# Fitting a minibinder to a DUF309 domain

How can a helix grip a surface where aromatic rings and small hydrophobic side chains lie beside carboxylates? The greasy groups favor burial, while the acids need water or a polar partner. This mostly helical site on a DUF309 domain-containing protein from Alphaproteobacteria poses that problem for an 80-residue minibinder.

Target: MSAEALAMSPAFIAGTDFFENGFFWEAHEVWEAVWMACPPNSAEHRFVQALIQLANAELKLAMDKPHAAMRLCAIAEGHLSEAALSGRKDVLGVSVSWLEGAIGQCRDRATKPARSAL

Starting binder: MNEELLELFIEIMKVLIEIRKRGGPNSFTEEDLNKVAPAMKKIREMGKTSERAKELYEAIEEKLAKNFPAFFKELMKRLN

Predicted starting complex, target first:
Amino acid sequence: MSAEALAMSPAFIAGTDFFENGFFWEAHEVWEAVWMACPPNSAEHRFVQALIQLANAELKLAMDKPHAAMRLCAIAEGHLSEAALSGRKDVLGVSVSWLEGAIGQCRDRATKPARSAL
Amino acid sequence: MNEELLELFIEIMKVLIEIRKRGGPNSFTEEDLNKVAPAMKKIREMGKTSERAKELYEAIEEKLAKNFPAFFKELMKRLN
């Protein structure tokens, strides 16, 4: 499936909506379908892997498992770094820097789970 | 997940998101039930021949029972 078709796919759009509304398991499920439709080893494939692992990290935070969330954020960053090797600033219409920021925010919350109340 | 199953899942979750936005898990209407019940029935039927559909149906039921318990109670009346 082409990058343009993937970006406009109902599954990709729904995953973004679910993620933004805190439905992280649901985002993970629909983004896995997008991931399976990506060309292997493409920037799109690696970028969607990063989105999936970010959703997984947010799930672990919601379950009060910050150590697991930190590990998943590191995995997500690795996938995103591989996607960014193409030199592209946007993948599937989503900013690389935005995803870097989203992963960083998740990681920051994971490093301060008990102290988030401070 | 095949395309039909994915579309049904997205349809259900969009309704649940809108219920929560409207005022929380108890803010559902008859229209919400009328949208979700047929989609759940289709997934349940697909689950007779698809392990993925069966697993998805069970996961959705578990989420509904936990996070939308009043909606789930009314939904089950329509599914049975």

All structures and binding effects here come from computer prediction rather than experiment.

Binder helix 1 initially lays Leu6, Phe9, Ile10, Met13, Ile17 and Arg20 along the site. Helix 3 covers target Trp25 and forms salt bridges with target Glu26 and Glu29. Each variant carries one or two swaps in the binder and is compared with the current lead, at first the starting sequence.

## 1. Lys14Phe

With Lys14Phe, the binder likely ranks below the current lead. Lysine only grazes target Phe18, whereas phenylalanine rests against target Ala14, Asp17 and Phe18. Contact grows, but the ring may cover the aspartate without offering it a polar partner.

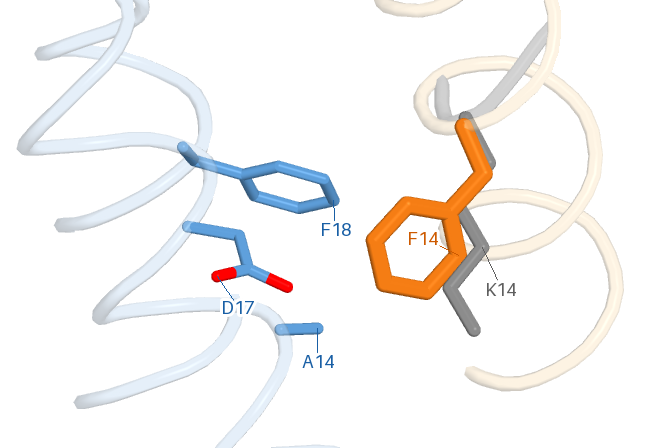
Lys14Phe beside target Ala14, Asp17 and Phe18, with the old side chain gray, the new one orange and target residues blue. These views use one predicted model apiece and draw its polar contacts as dashes; some don't hold up in repeat predictions, and the text doesn't count them.

## 2. Leu6Asp + Leu56Glu

Carrying Leu6Asp + Leu56Glu, the binder is predicted to underperform the current lead badly. Leu6 in helix 1 covers target Ala11, Val30 and Ala33, and Leu56 in helix 3 meets target Trp25. The acids barely reach the target, and the binder shifts, plausibly because carboxylates suit these nonpolar patches poorly.

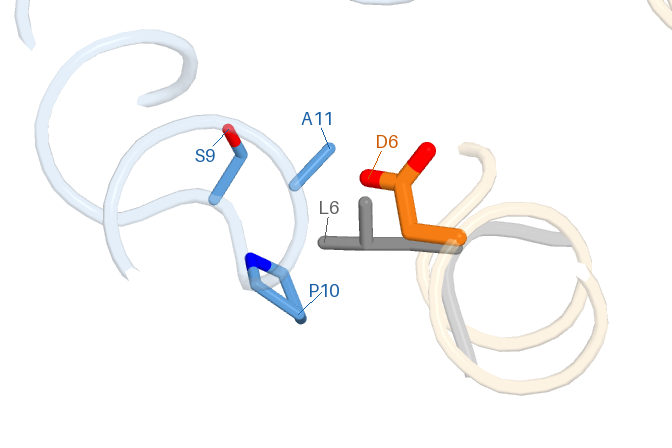
Leu6Asp near target Ser9, Pro10 and Ala11, with the old binder laid onto the new pose.

## 3. Lys14Arg + Lys63Gln

The Lys14Arg + Lys63Gln complex is modelled as about as tight as the current lead's. Arg14 gains a salt bridge to target Asp17. In helix 3, Gln63 keeps target Trp25 but loses Phe23 and the bridge to Glu26. Gain and loss may cancel.

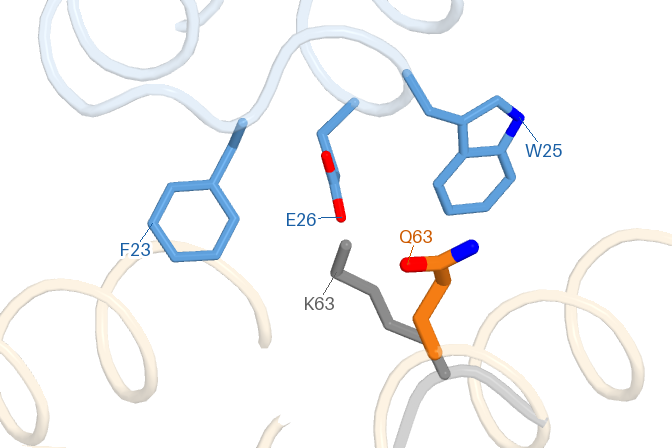
Lys63Gln beside target Phe23, Trp25 and Glu26.

## 4. Phe9Glu + Lys21Tyr

Against the current lead, Phe9Glu + Lys21Tyr sharply lowers predicted affinity. No reliable pose emerges. Phe9 normally lies against target Trp25, Glu26, Glu29 and Val30, while Lys21 only brushes the site. An acid between two target glutamates could be repelled, though the tyrosine may contribute too.

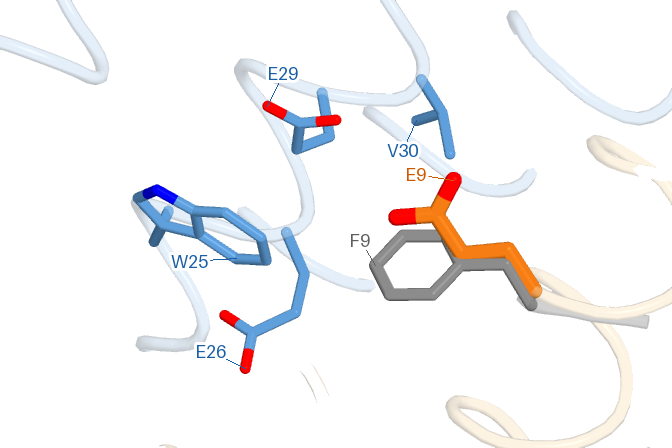
Phe9Glu with target Trp25, Glu26, Glu29 and Val30.

## 5. Ile10Val

The calculation places Ile10Val below the current lead. Isoleucine spans target Ala14 and Val30, but valine, one carbon smaller, holds only Ala14. That extra reach apparently matters.

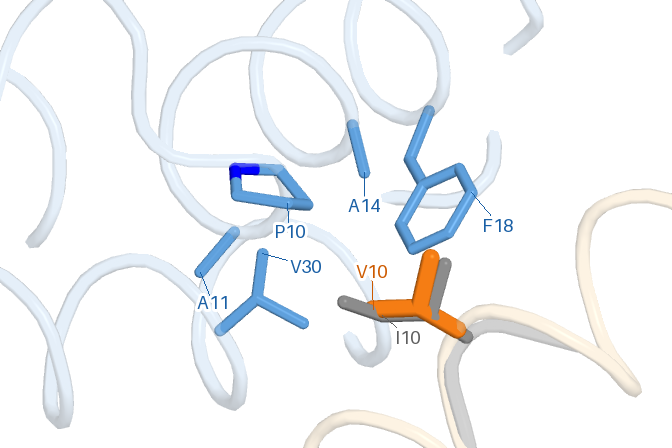
Ile10Val among target Pro10, Ala11, Ala14, Phe18 and Val30.

## 6. Met1Leu + Leu6Phe

In this model, Met1Leu + Leu6Phe leaves the binder much worse at binding. Its placement becomes uncertain. The terminal Met1 hardly meets target Glu29, so crowding by a rigid ring where Leu6 fitted is a plausible, unproven cause.

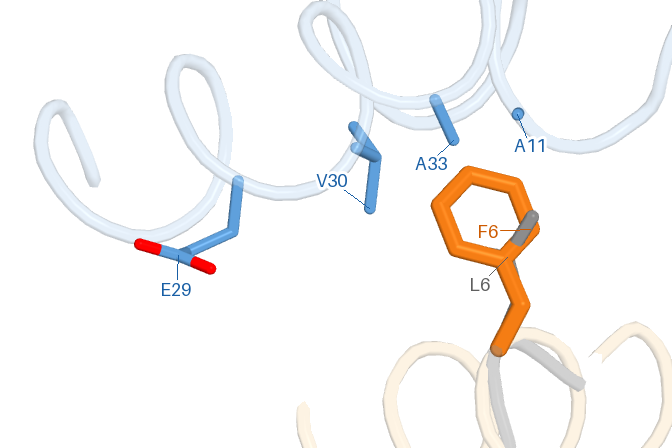
Leu6Phe near target Ala11, Val30 and Ala33, with the variant laid onto the earlier design's pose.

## 7. Lys14Tyr + Lys63Arg

With Lys14Tyr + Lys63Arg, the binder likely ranks above the current lead. Tyr14 covers target Ala14, Asp17 and Phe18, as phenylalanine did, and adds a hydrogen bond to Asp17. Arg63 retains target Trp25 and the Glu26 salt bridge. The hydroxyl may supply the partner phenylalanine lacked, although neither swap is isolated. Both carry forward.

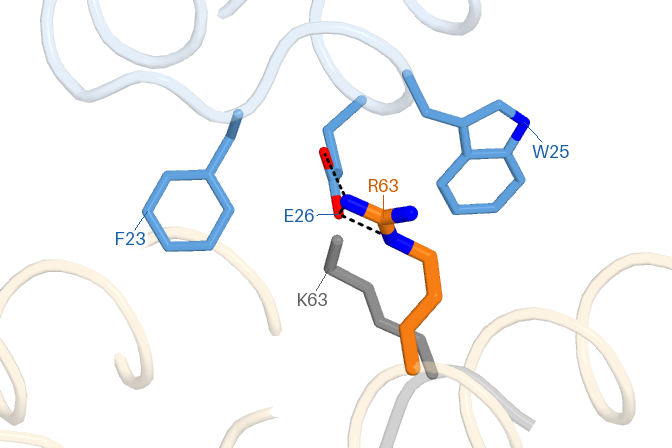
Lys63Arg beside target Phe23, Trp25 and Glu26.

## 8. Phe9Tyr + Ile17Arg

Bearing Phe9Tyr + Ile17Arg, the binder is expected to fall far short of the current lead. No trustworthy pose is found. Ile17 ordinarily nestles against target Phe18, Asn21 and Phe23. A charge there, or extra bulk at binder position 9, could disrupt the fit.

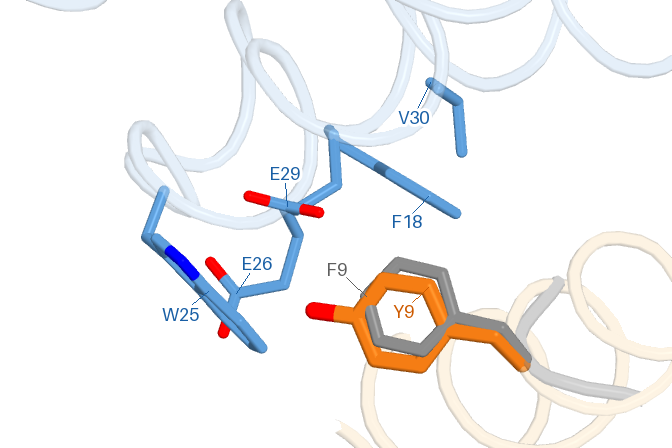
Phe9Tyr near target Trp25, Glu26, Glu29 and Val30, with the variant laid onto the earlier design's pose.

## 9. Ile17Phe + Lys48Asp

The Ile17Phe + Lys48Asp complex is computed to be much weaker than the current lead's. Phe17 keeps target Asn21 and Phe23 but loses Phe18, and binder Met13 and Phe68 lose target Phe23. Position 48 in helix 2 makes no lasting contact either way, which points tentatively to a poorly fitting ring.

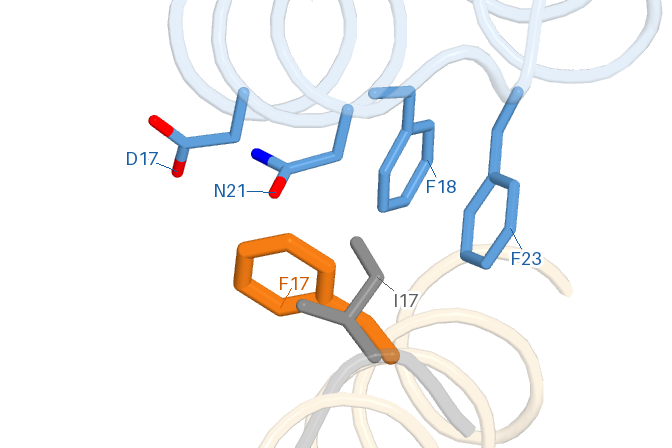
Ile17Phe beside target Asp17, Phe18, Asn21 and Phe23.

## 10. Asn2Asp + Tyr14Arg

Relative to the current lead, Asn2Asp + Tyr14Arg reduces predicted affinity. Loop position 2 stays clear of the target. Arg14 forms a salt bridge with target Asp17 but gives up Phe18, while binder Leu6 and Ile10 lose target Ala11. Charge pairing seems not to replace tyrosine's packing and hydrogen bond.

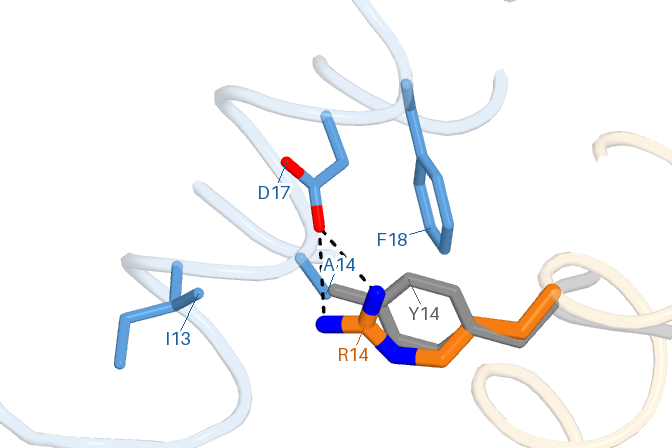
Tyr14Arg beside target Ile13, Ala14, Asp17 and Phe18.

## 11. Leu6Val + Phe9Leu

The prediction puts Leu6Val + Phe9Leu above the current lead. Both smaller side chains only skim their target neighbors, and binder Ile10 loses target Ala11 and Val30, though binder Met1 gains target Glu29. These thinner contacts do not explain the improvement. Both swaps carry forward.

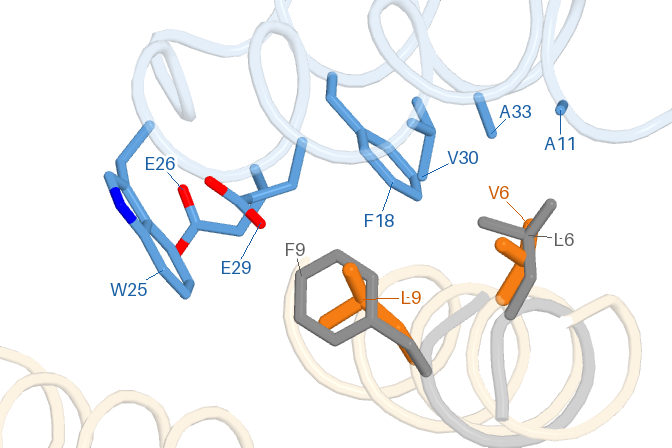
Leu6Val and Phe9Leu with target Ala11, Trp25, Glu26, Glu29, Val30 and Ala33.

## 12. Leu9His + Arg20Gly

As modelled, Leu9His + Arg20Gly makes a far poorer binder. His9 presses against target Trp25, Glu26 and Glu29. Gly20 forfeits arginine's contact with target Phe23 and its hydrogen bond to the target Asn21 backbone. That loss, or a polar ring replacing leucine, could be responsible.

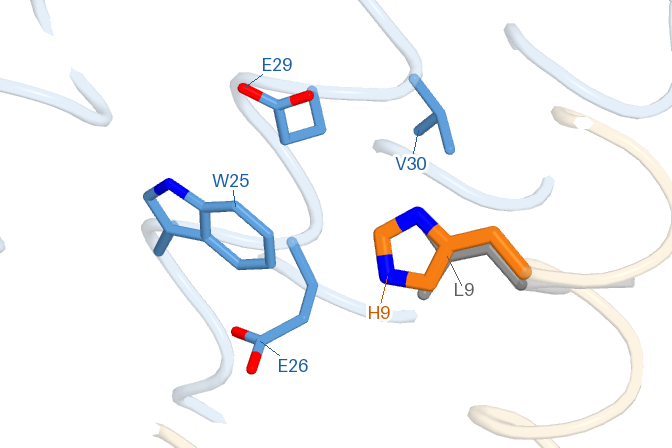
Leu9His beside target Trp25, Glu26, Glu29 and Val30.

## 13. Met13Gly

With Met13Gly, the binder likely outranks the current lead. Methionine contacts target Phe18, Phe23 and Glu26, whereas glycine scarcely reaches Phe18. Binder Ile10 also loses target Phe18, but Leu9 now settles on target Glu29 and Val30, and Leu16 on target Phe23. Glycine usually destabilizes helices, yet removing bulk here may let its neighbors seat better. The swap carries forward.

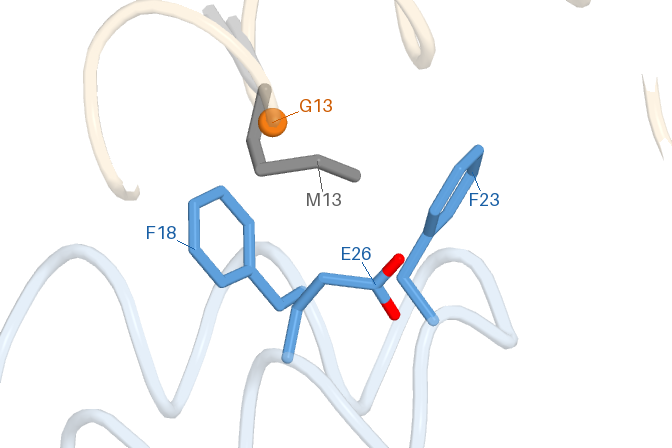
Met13Gly beside target Phe18, Phe23 and Glu26.

## 14. Leu16Met + Arg63Tyr

Carrying Leu16Met + Arg63Tyr, the binder is predicted to trail the current lead by a wide margin. Met16 still meets target Phe23. Tyr63 contacts target Phe23, Trp25 and Glu26, but replaces the Glu26 salt bridge with a hydrogen bond. Lost charge, added bulk or the methionine could each contribute.

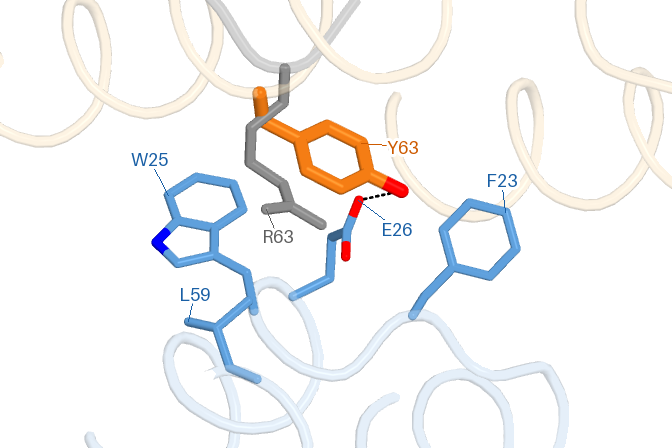
Arg63Tyr beside target Phe23, Trp25, Glu26 and Leu59.

## 15. Ile10Gly + Ile17Leu

The Ile10Gly + Ile17Leu complex is expected to be far weaker than the current lead's. It has no dependable pose. Gly10 removes the side chain resting on target Pro10 and Ala14, echoing the loss with valine, while Leu17 changes the branching next to target Phe18 and Phe23. Their effects cannot be separated.

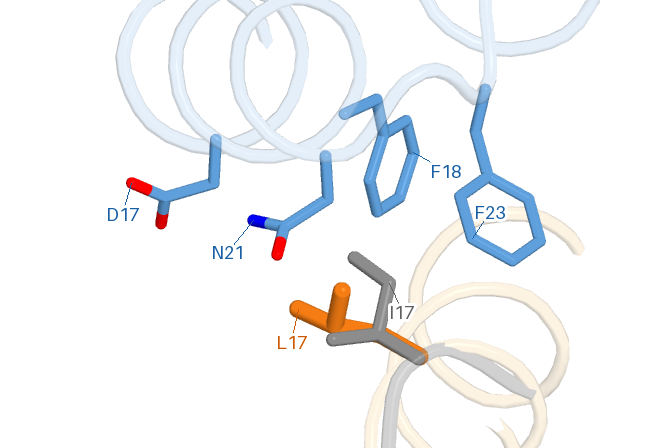
Ile17Leu near target Asp17, Phe18, Asn21 and Phe23, with the variant laid onto the earlier design's pose.

## 16. Ile17Met + Arg63Pro

Compared with the current lead, Ile17Met + Arg63Pro lowers computed affinity. Met17 keeps isoleucine's partners and adds target Asp17. Pro63 lets go of target Trp25 and Glu26 and may bend helix 3, making it the likelier cause.

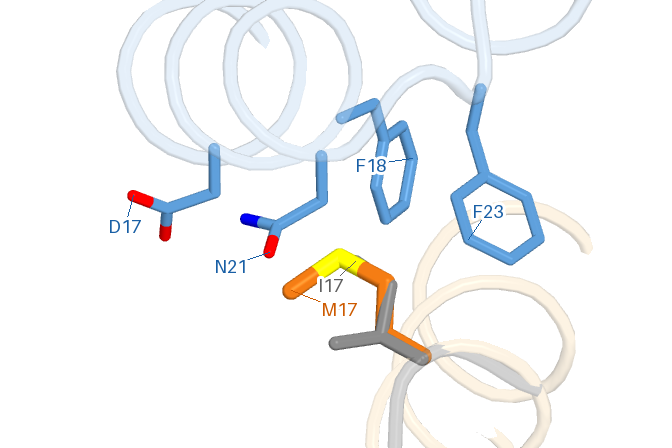
Ile17Met beside target Asp17, Phe18, Asn21 and Phe23.

## 17. Ala59Gly + Arg63Lys

The calculation sets Ala59Gly + Arg63Lys about level with the current lead. Gly59 loosens helix 3's contact with target Trp25. Lys63 trades target Trp25 for Phe23 but keeps the Glu26 salt bridge, suggesting that either cation serves. The lead stays unchanged.

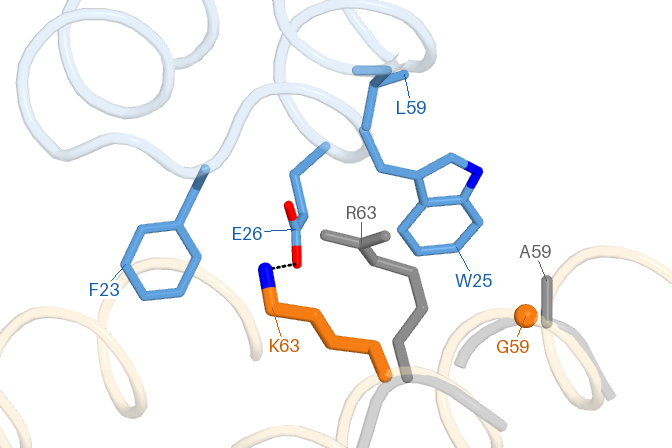
Ala59Gly and Arg63Lys beside target Phe23, Trp25, Glu26 and Leu59.

## 18. Leu9Tyr

In this model, Leu9Tyr leaves the binder much worse at binding. Tyrosine adds target Trp25 and Glu26 to leucine's partners, Glu29 and Val30, but binder Ile60 loses target Trp25. The larger ring may disturb helix 3's seating.

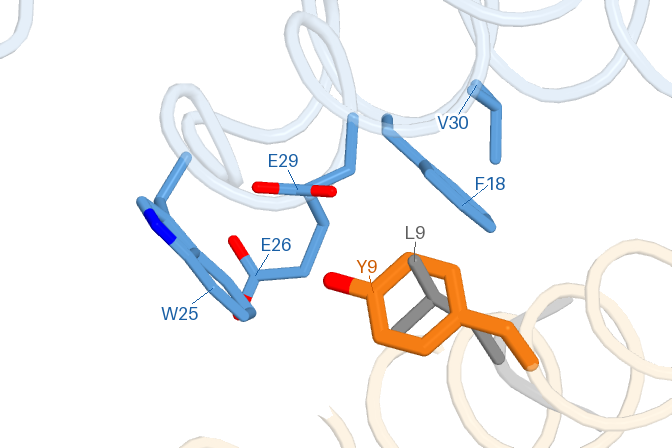
Leu9Tyr among target Phe18, Trp25, Glu26, Glu29 and Val30.

## What this target wants

The best design is variant 13, combining Leu6Val + Phe9Leu + Met13Gly + Lys14Tyr + Lys63Arg. It has a confidently modelled interface and is predicted to bind far better than the start.

Final binder: MNEELVELLIEIGYVLIEIRKRGGPNSFTEEDLNKVAPAMKKIREMGKTSERAKELYEAIEERLAKNFPAFFKELMKRLN

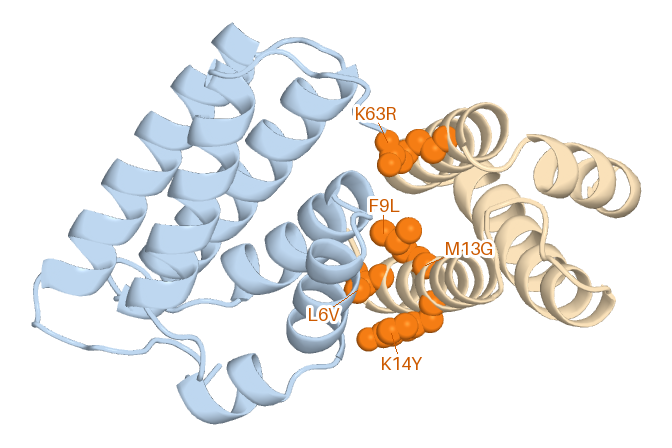
The whole final complex, target pale blue and binder pale orange, with side chains that differ from the start as orange spheres.

Along binder helix 1, the predictions favor modest hydrophobic side chains: Val6, Leu9 against target Glu29 and Val30, Ile10 on target Pro10 and Ala14, and Ile17 by target Phe18 and Phe23. Glycine at 13 appears to make room, while Leu16, Arg20 and loop residue Phe68 surround target Phe23. Tyr14 suits the site's mixed chemistry, covering target Phe18 while hydrogen bonding to target Asp17.

In binder helix 3, Leu56, Ala59 and Ile60 provide nonpolar cover for target Trp25. Arg52 pairs with target Glu29, and arginine or lysine at 63 with target Glu26.

The predictions disfavor shortening binder Ile10, tyrosine at 9 and phenylalanine at 14. Paired swaps also caution against acids at 6, 9 or 56, rings at 6, 17 or 63, glycine at 20 and proline at 63. On this surface, fit appears to matter more than the amount of contact.